# Design review: an antibody Fv against a bacterial nucleotidyltransferase domain protein

Target, a bacterial polymerase beta nucleotidyltransferase domain-containing protein: MLDIKKLKDLFKDYPYIASAYLFGSYVSGRISPMSDVDIAVLLKEPFPKGRYLIHQMDYLAVKIEEVLKKEVDIVEMNRQGLIFQYNVLRTGKLIYNADSSFRANYVSRLISAYCDFEPTLRFMDNYYFDGYRRRLARL

Starting Fv: VH: QVQLVQSGAEVKKPGASVKVSCKAFGYTSTDSFDHWVRQAPGQGLEWVGWISPSDGDTNYAQKFQGRVTMTRDTSISTAYMELSRLRSDDTAVYYCARGRLLISKNPIWGQGTMVTVSS VL: DIQMTQSPSSVSASVGDRVTIACRASESVDIFLNWYQQRPGKAPQLLIYAATQLRSGVPSRFSGSGSGTDFTLTINSLQPEDFATYYCQQTNIDSSTFGGGTKLEIK

A model of the two together, with the target as the first chain:
């Protein structure tokens, strides 16, 4: 299995990373030999913007790849849609938590927003093909 | 899959300008950048610059500063490179390439556009 | 601008040979070094990113090593399709530079 203990030292170099989640195939158990490791990072202000954030996250991804010997994708949770973020919370594994208060507030707001939206998703699913819901989830 | 299709070959006289287009088909990330790279016949690859499709920011190699302008039209998913005050040594194939700025694991290249500068 | 010096400029080799291509940066580029293969009349194709990471689908006979200023591409057991020109490329937050290229020819 993945050795996530070694990753904590890498995350600590980035003070704006409040927490990180493992998600995707390594959480669901549907692992193939070529499966990517998917990591979602929750950012708190102040953090780099634009290409400077891309630079930092690309560097971090490569450093994690060196540790895990697997291809690694990093996504910035704050930049994703509501449904994607909720699914990371629901199905993902928290692997790093440097600011519990920030994370708790963020998660509370996200769950509240999703619960307000969830009846709309259930209504659409009842009246549309399964593919419509997947498009809204940005999968 | 993303595909980049470039405009057709151009023949220009010295002193003129050329504008090469690069149209993207398929989904691309807002973190992707369009790089322009040229290759003179029988020569190596030479980086010209990049443009960010998300905010239109640009950066150019020192050699081309003052002669190159990169723009984009997000409504038609197209990037442009314009090179002015052409010289015969600007004769080259001009490629556009799309990928992340630093670590691009699967960059996409256009087919190239031949620009010939002759009197 | 960072200068990338690539050597040798050309090499003749036979199928089955091991070939090593070197790339030196004028200042540290950390791990931000790519290797490209280009066949005549075709756009370049990425082989290796971040100095050592093999792009998905690239044969394992290709490998990259190095960090900082000195980098190496190694091709083990050359195949007929490996005869092409190879380029290193550094990238940083502002710009990019290619090496001069190494033409790999059949002996």
């Amino acid at each position: 299995m993945l050795d996530i203990k070694k990753l904590k030292d890498l995350f600590k170099d980035y003070p704006y990373i409040a927490s990180a989640y493992l998600f995707g195939s390594y959480v669901s158990g549907r692992i193939s030999p070529m499966s990517d490791v998917d990591i979602a990072v929750l950012l708190k202000e102040p953090f780099p913007k634009g290409r400077y954030l891309i630079h930092q996250m690309d560097y971090l991804a490569v450093k994690i790849e060196e540790v895990l010997k697997k291809e690694v994708d990093i996504v910035e949770m704050n930049r994703q849609g509501l449904i994607f973020q909720y699914n990371v919370l629901r199905t993902g594994k928290l692997i790093y938590n440097a600011d519990s208060s920030f994370r708790a507030n963020y998660v509370s707001r996200l769950i509240s927003a999703y619960c307000d939206f969830e009846p709309t998703l259930r209504f659409m699913d009842n009246y549309y093909f399964d593919g419509y819901r997947r498009r809204l989830a940005r999968l | 899959q993303v595909q980049l299709v470039q405009s057709g070959a151009e023949v220009k006289k010295p002193g003129a300008s050329v504008k090469v287009s690069c149209k993207a088909f398929g989904y691309t990330s807002t973190d992707s950048f369009d790089h322009w790279v040229r290759q003179a016949p029988g020569q190596g690859l030479e980086w010209v610059g990049w443009i960010s499709p998300s905010d239109g920011d640009t950066n150019y190699a020192q050699k081309f500063q003052g002669r190159v302008t990169m723009t984009r039209d997000t409504s038609i998913s197209t990037a442009y490179m314009e090179l002015s005050r052409l010289r015969s040594d600007d004769t080259a194939v001009y490629y556009c390439a799309r990928g992340r700025l630093l670590i691009s694991k699967n960059p996409i290249w256009g087919q190239g556009t031949m620009v010939t500068v002759s009197s | 601008d960072i200068q990338m010096t690539q050597s040798p400029s050309s090499v003749s080799a036979s199928v089955g040979d091991r070939v090593t291509i070197a790339c030196r940066a004028s200042e540290s580029v950390d791990i931000f070094l790519n290797w490209y293969q280009q066949r005549p009349g075709k756009a370049p194709q990425l082989l290796i990113y971040a100095a050592t990471q093999l792009r998905s689908g690239v044969p394992s006979r290709f490998s990259g090593s190095g960090s900082g200023t000195d980098f190496t591409l190694t091709i083990n057991s050359l195949q007929p399709e490996d005869f092409a020109t190879y380029y290193c490329q550094q990238t940083n937050i502002d710009s990019s530079t290619f090496g001069g290229g190494t033409k790999l020819e059949i002996k």

The site is largely helical. Target residues Y52, I54, H55, Y59 and V62 offer packing surface among the basic R51 and R79 and the acidic D58, E65, E71, D73 and E76.

Binder residues carry H: (heavy) or L: (light), and target residues have no prefix. Numbering is sequential along each chain. Every structure and outcome here is computed, so all statements about binding are predictions, not measurements. Each variant is made from and compared with the template, the best design so far.

## L:D30H

L:D30, in CDR-L1, only grazes Y59. The variant comes out behind in the prediction. Histidine finds no lasting partner, and H:K105 loses its packing on E71. The local contacts do not explain the setback.

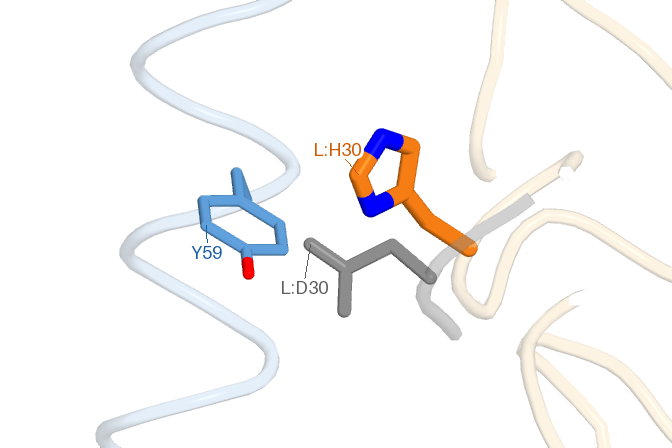
L:D30H beside Y59, with the old side chain gray, the new one orange and target residues blue. These views use one predicted model apiece and draw its polar contacts as dashes; the text counts only contacts that most of the models share.

## H:F33L/L:Y49F

H:F33, in CDR-H1, rests against I54, while framework residue L:Y49 brushes E65 and E71. The prediction puts this pair far behind, with no reliable placement on the target. Losing either the ring over I54 or the tyrosine hydroxyl could be responsible.

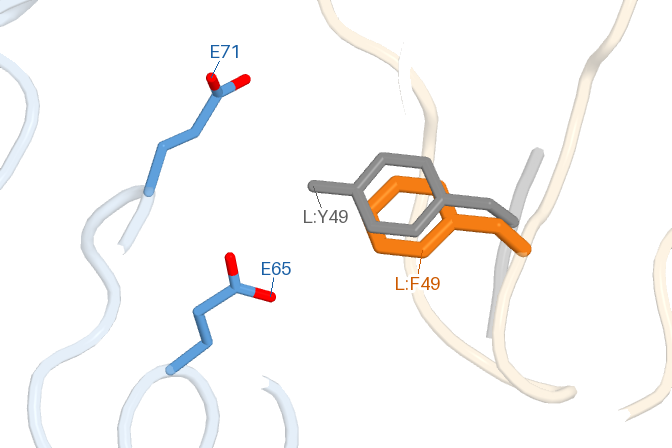
L:Y49F with E65 and E71.

## H:D31I/H:W50Y

In CDR-H1, H:D31 touches I54 and forms a salt bridge with R79, close to the like charge of E76. H:W50, in CDR-H2, lies against R51. This variant falls behind, and its modelled pose is uncertain. The missing charge or the smaller ring may be the cost, but the swaps cannot be separated.

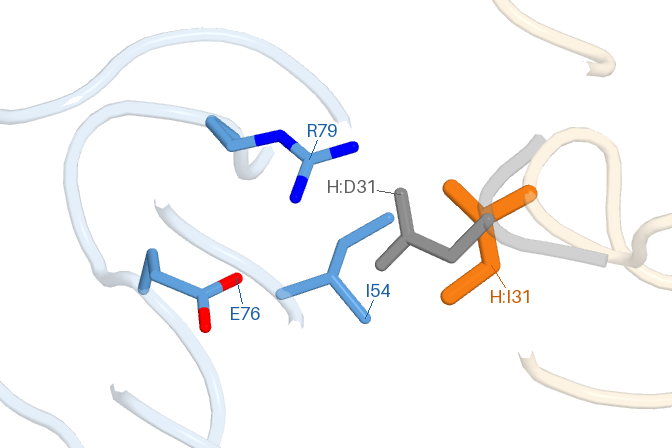
H:D31I, with the variant laid onto the earlier design's pose, near I54, E76 and R79.

## L:D30L

Leucine replaces the aspartate at the edge of Y59. The variant is predicted to trail the template. Like histidine, leucine makes no consistent contact, so aspartate may contribute indirectly, through its charge or the loop's shape.

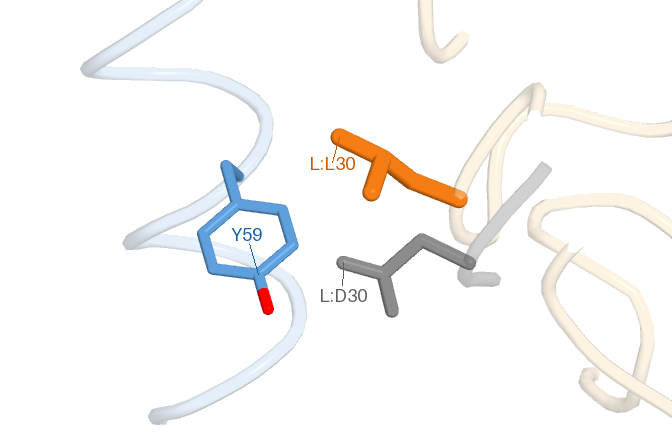
L:D30L next to Y59.

## L:I93Q

L:I93, in CDR-L3, nestles against R51, Y52 and H55. Glutamine comes out far behind in the prediction. No dependable pose emerges, suggesting that a flexible polar side chain is a poor substitute for branched hydrocarbon here.

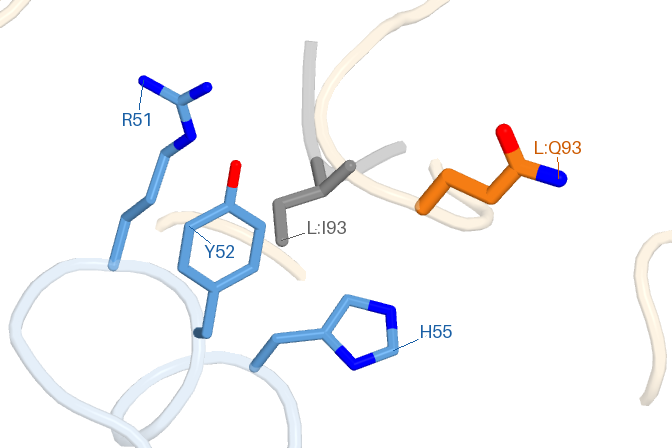
L:I93Q with R51, Y52 and H55.

## H:S54K/H:L102H

H:S54, in CDR-H2, has no regular partner, and H:L102, in CDR-H3, leans on H55. The pair comes out ahead in the prediction and becomes the template.

H:H102 hydrogen-bonds to H55 and packs against both H55 and D58. H:K54 sits near the like-charged R79, and the H:D57 salt bridge to R51 disappears. Histidine, whose ring can both pack and hydrogen-bond, suits this polar patch, although neither swap is tested alone.

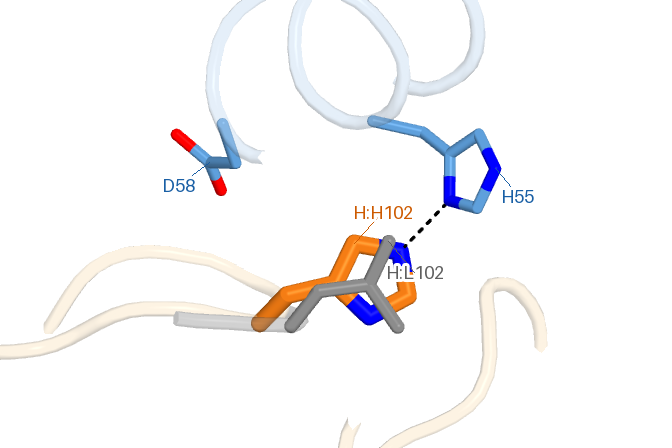
H:L102H with H55 and D58.

## H:H102T/H:K105H

H:H102 engages H55 and D58. Further along CDR-H3, H:K105 forms salt bridges with E65 and D73 and a hydrogen bond to the V72 backbone. The computed result is behind the new template.

Threonine bonds to D58 but leaves H55. H:H105 touches E71 and bonds to D73, and the L:S56 backbone gains a bond to E71. These contacts probably fail to repay the loss of H55 and the salt bridges.

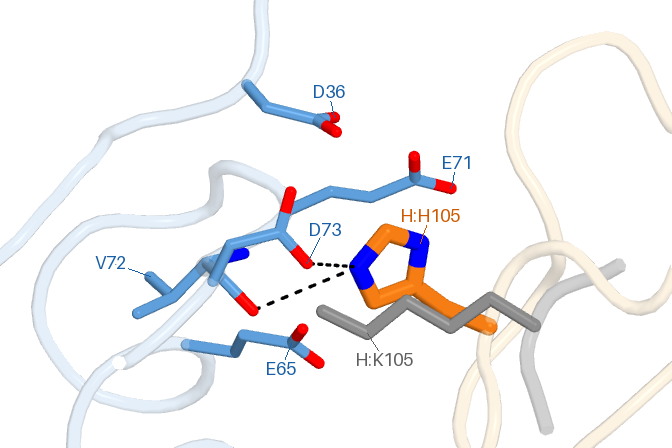
H:K105H among E65, E71, V72 and D73.

## H:I103L

H:I103, in CDR-H3, packs against D58 and V62, and its backbone bonds to D58. The prediction is about level, and the template stays. Leucine holds no steady contact and H:H102 loses its packing on H55, but H:D57 regains R51. The changes may cancel, or the isoleucine contacts may matter little.

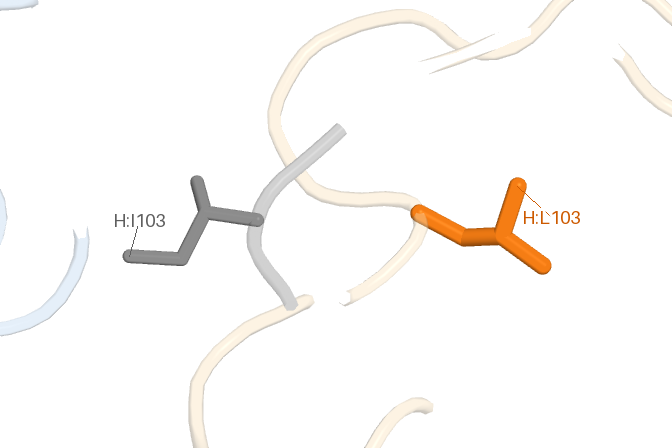
H:I103L, with the old binder laid onto the new pose and no target residue close enough to draw.

## H:R100F/H:K105R

H:R100, in CDR-H3, forms a salt bridge with D58, while H:K105 holds E65, D73 and the V72 backbone. Together the swaps land behind in the prediction. Phenylalanine finds no stable partner, H:R105 keeps only E65, and H:F33 shifts from I54 to R51. Reduced pairing with the target's acids is a likely cause.

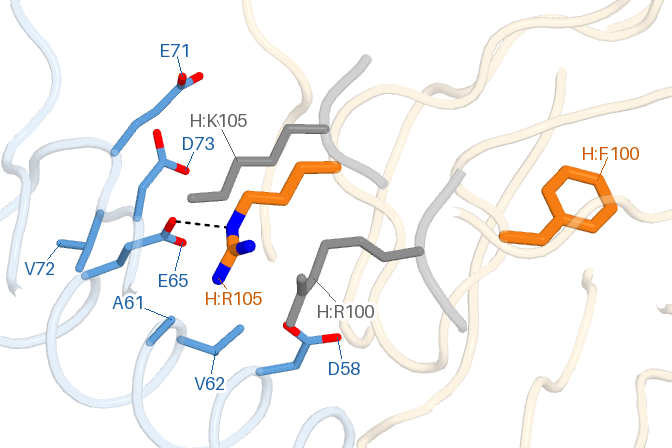
H:R100F/H:K105R with target residues including D58, E65 and D73.

## L:D30Y/L:D94E

L:D30 skims Y59, and L:D94, in CDR-L3, forms a salt bridge with R51. This variant drops far behind, without a trustworthy predicted pose. Glutamate keeps the charge, but its extra length may spoil the geometry. The tyrosine could equally be responsible.

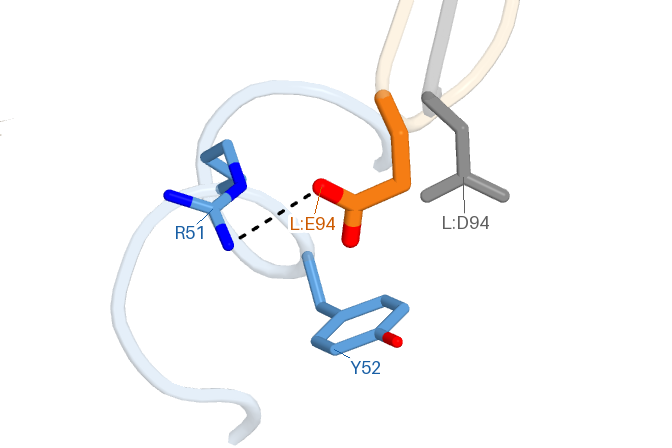
L:D94E beside R51 and Y52.

## H:R100K

Lysine replaces the arginine paired with D58. It comes out behind in the prediction. The new side chain bridges to D73 instead, which suggests, as does the phenylalanine variant, that engaging D58 is what counts at this position.

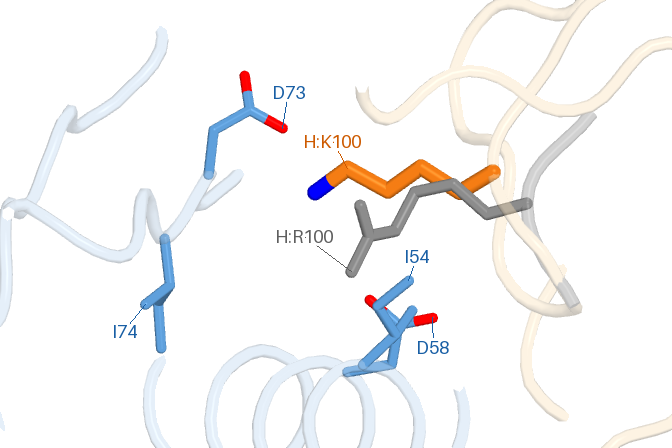
H:R100K with I54, D58, D73 and I74.

## L:I31Y

L:I31, in CDR-L1, lies across Y59 and V62. The prediction places tyrosine behind the template. It keeps both contacts and adds a hydrogen bond to the Y59 backbone, so the contacts leave this result unexplained.

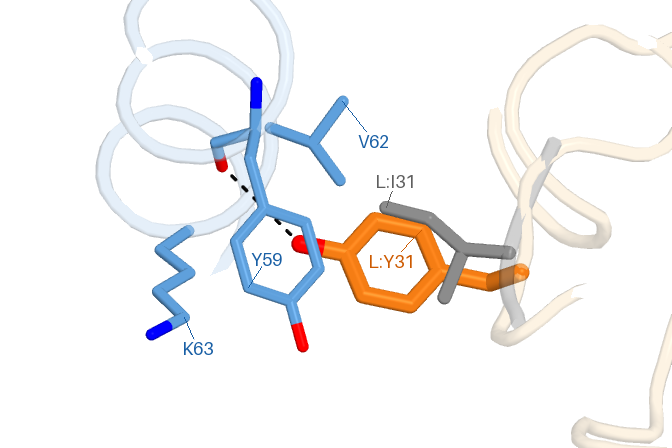
L:I31Y with Y59, V62 and K63.

## H:K105R/L:D30Y

H:K105 ties together E65, D73 and the V72 backbone, whereas L:D30 scarcely reaches Y59. The pair finishes behind in the prediction.

Arginine keeps those partners and packs against E71. Tyrosine rests on Y59 and bonds to Y59 and K63, and H:D57 recovers its bridge to R51. The richer contacts do not account for the outcome, though the bulkier side chains may carry a cost in strain or desolvation.

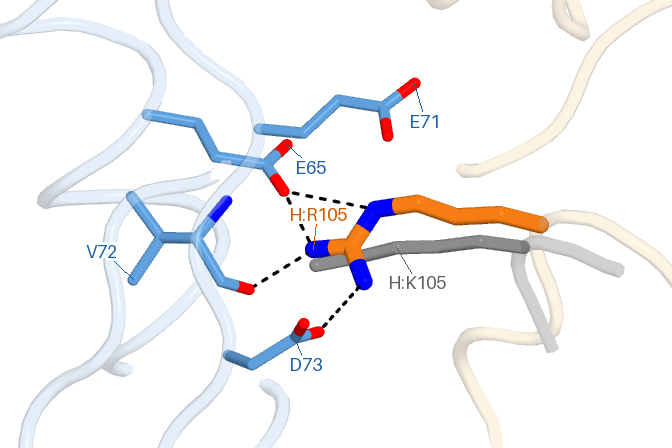
H:K105R with E65, E71, V72 and D73.

## L:I93E

In this template, L:I93 packs against R51, Y52 and H55 and also bonds to R51 through its backbone. Glutamate is predicted to come out behind.

It makes no lasting contact, even with the positive R51, and H:H102 loses its bond to H55. New contacts appear from H:D57 to R51, H:H102 to I54 and the L:N92 backbone to H55. As with glutamine, lost nonpolar packing is the probable cost.

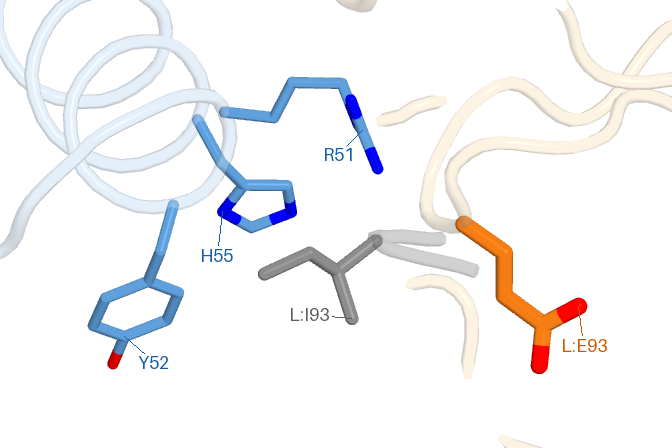
L:I93E with R51, Y52 and H55.

## H:L101D/L:Y49R

H:L101, in CDR-H3, rests on R51, and L:Y49 now packs against and hydrogen-bonds to E65. The prediction leaves this variant far behind.

Aspartate bonds to H55 but presses against the like-charged D58, while L:R49 bridges to E65. H:H102 lets go of H55, and H:I103 of V62. H:R100 gains I54 and E76, and L:S56 gains E71. Repulsion from D58 may unsettle CDR-H3, though the light-chain swap could share the blame.

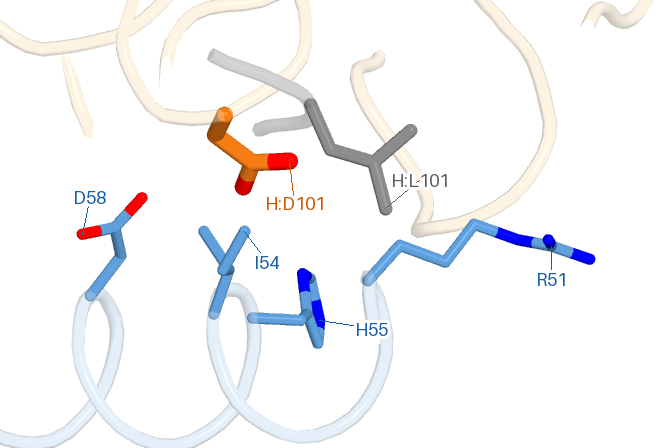
H:L101D with R51, I54, H55 and D58.

## H:P107V

H:P107, in CDR-H3, has no consistent contact with the target. Valine comes out ahead in the prediction and is kept.

It makes no steady contact either. However, H:N106 gains a hydrogen bond to D73 and the L:S56 backbone gains one to E71, while H:I103 stops packing on D58 and V62. Removing proline's backbone constraint plausibly lets the loop settle closer to D73.

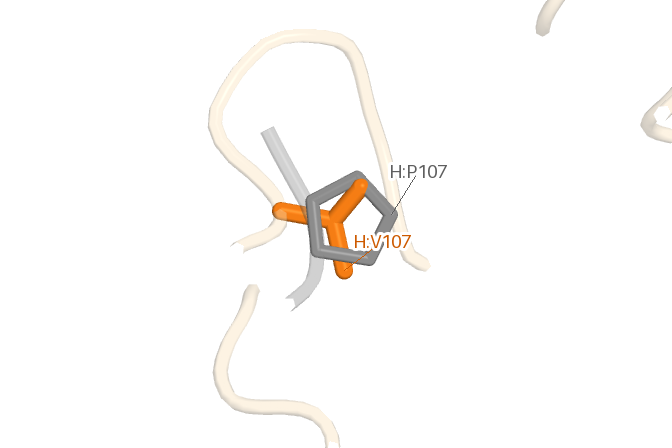
H:P107V, with no target residue near enough to be drawn.

## The resulting design: H:S54K/H:L102H/H:P107V

Best design overall: VH: QVQLVQSGAEVKKPGASVKVSCKAFGYTSTDSFDHWVRQAPGQGLEWVGWISPKDGDTNYAQKFQGRVTMTRDTSISTAYMELSRLRSDDTAVYYCARGRLHISKNVIWGQGTMVTVSS VL: DIQMTQSPSSVSASVGDRVTIACRASESVDIFLNWYQQRPGKAPQLLIYAATQLRSGVPSRFSGSGSGTDFTLTINSLQPEDFATYYCQQTNIDSSTFGGGTKLEIK

It comes out far ahead of the starting Fv in the prediction, and its modelled interface is moderately confident.

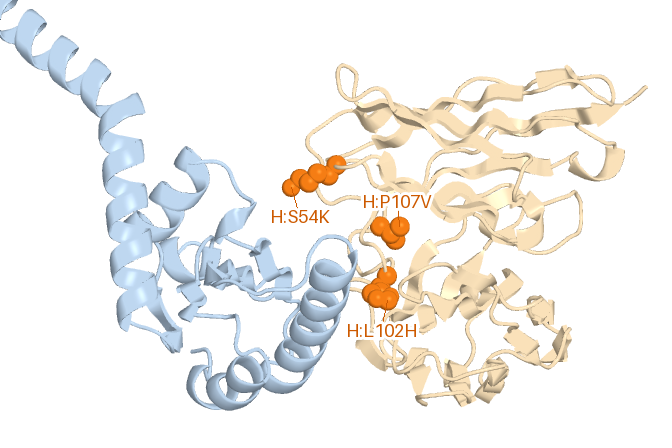
The whole final complex, with the target pale blue, the binder pale orange and side chains that differ from the start as orange spheres.

## What this target wants from a binder

The predictions favor a CDR-H3 matched closely to the target's polar residues: arginine at H:100 for D58, histidine at H:102 for H55 and D58, and lysine at H:105 for E65, D73 and the V72 backbone. The evidence for H:102 and H:105, like that for H:K54, comes only from paired swaps. Valine is favored over proline at H:107, apparently for loop shape.

Around this core they favor branched nonpolar side chains, with L:I93 against R51, Y52 and H55, and L:I31 against Y59 and V62. They also favor keeping L:D30, despite its marginal contact. The final model retains packing from H:F33 on I54 and from H:W50 and H:L101 on R51, the L:Y49 bond to E65, and salt bridges from H:D31 to R79 and L:D94 to R51, though none of these is tested alone.

The predictions argue against glutamine or glutamate at L:93 and, less certainly, against an acid beside D58. Conservative swaps deserve caution, since lysine does not stand in for H:R100, and extra contacts from a larger side chain are no assurance of better predicted binding.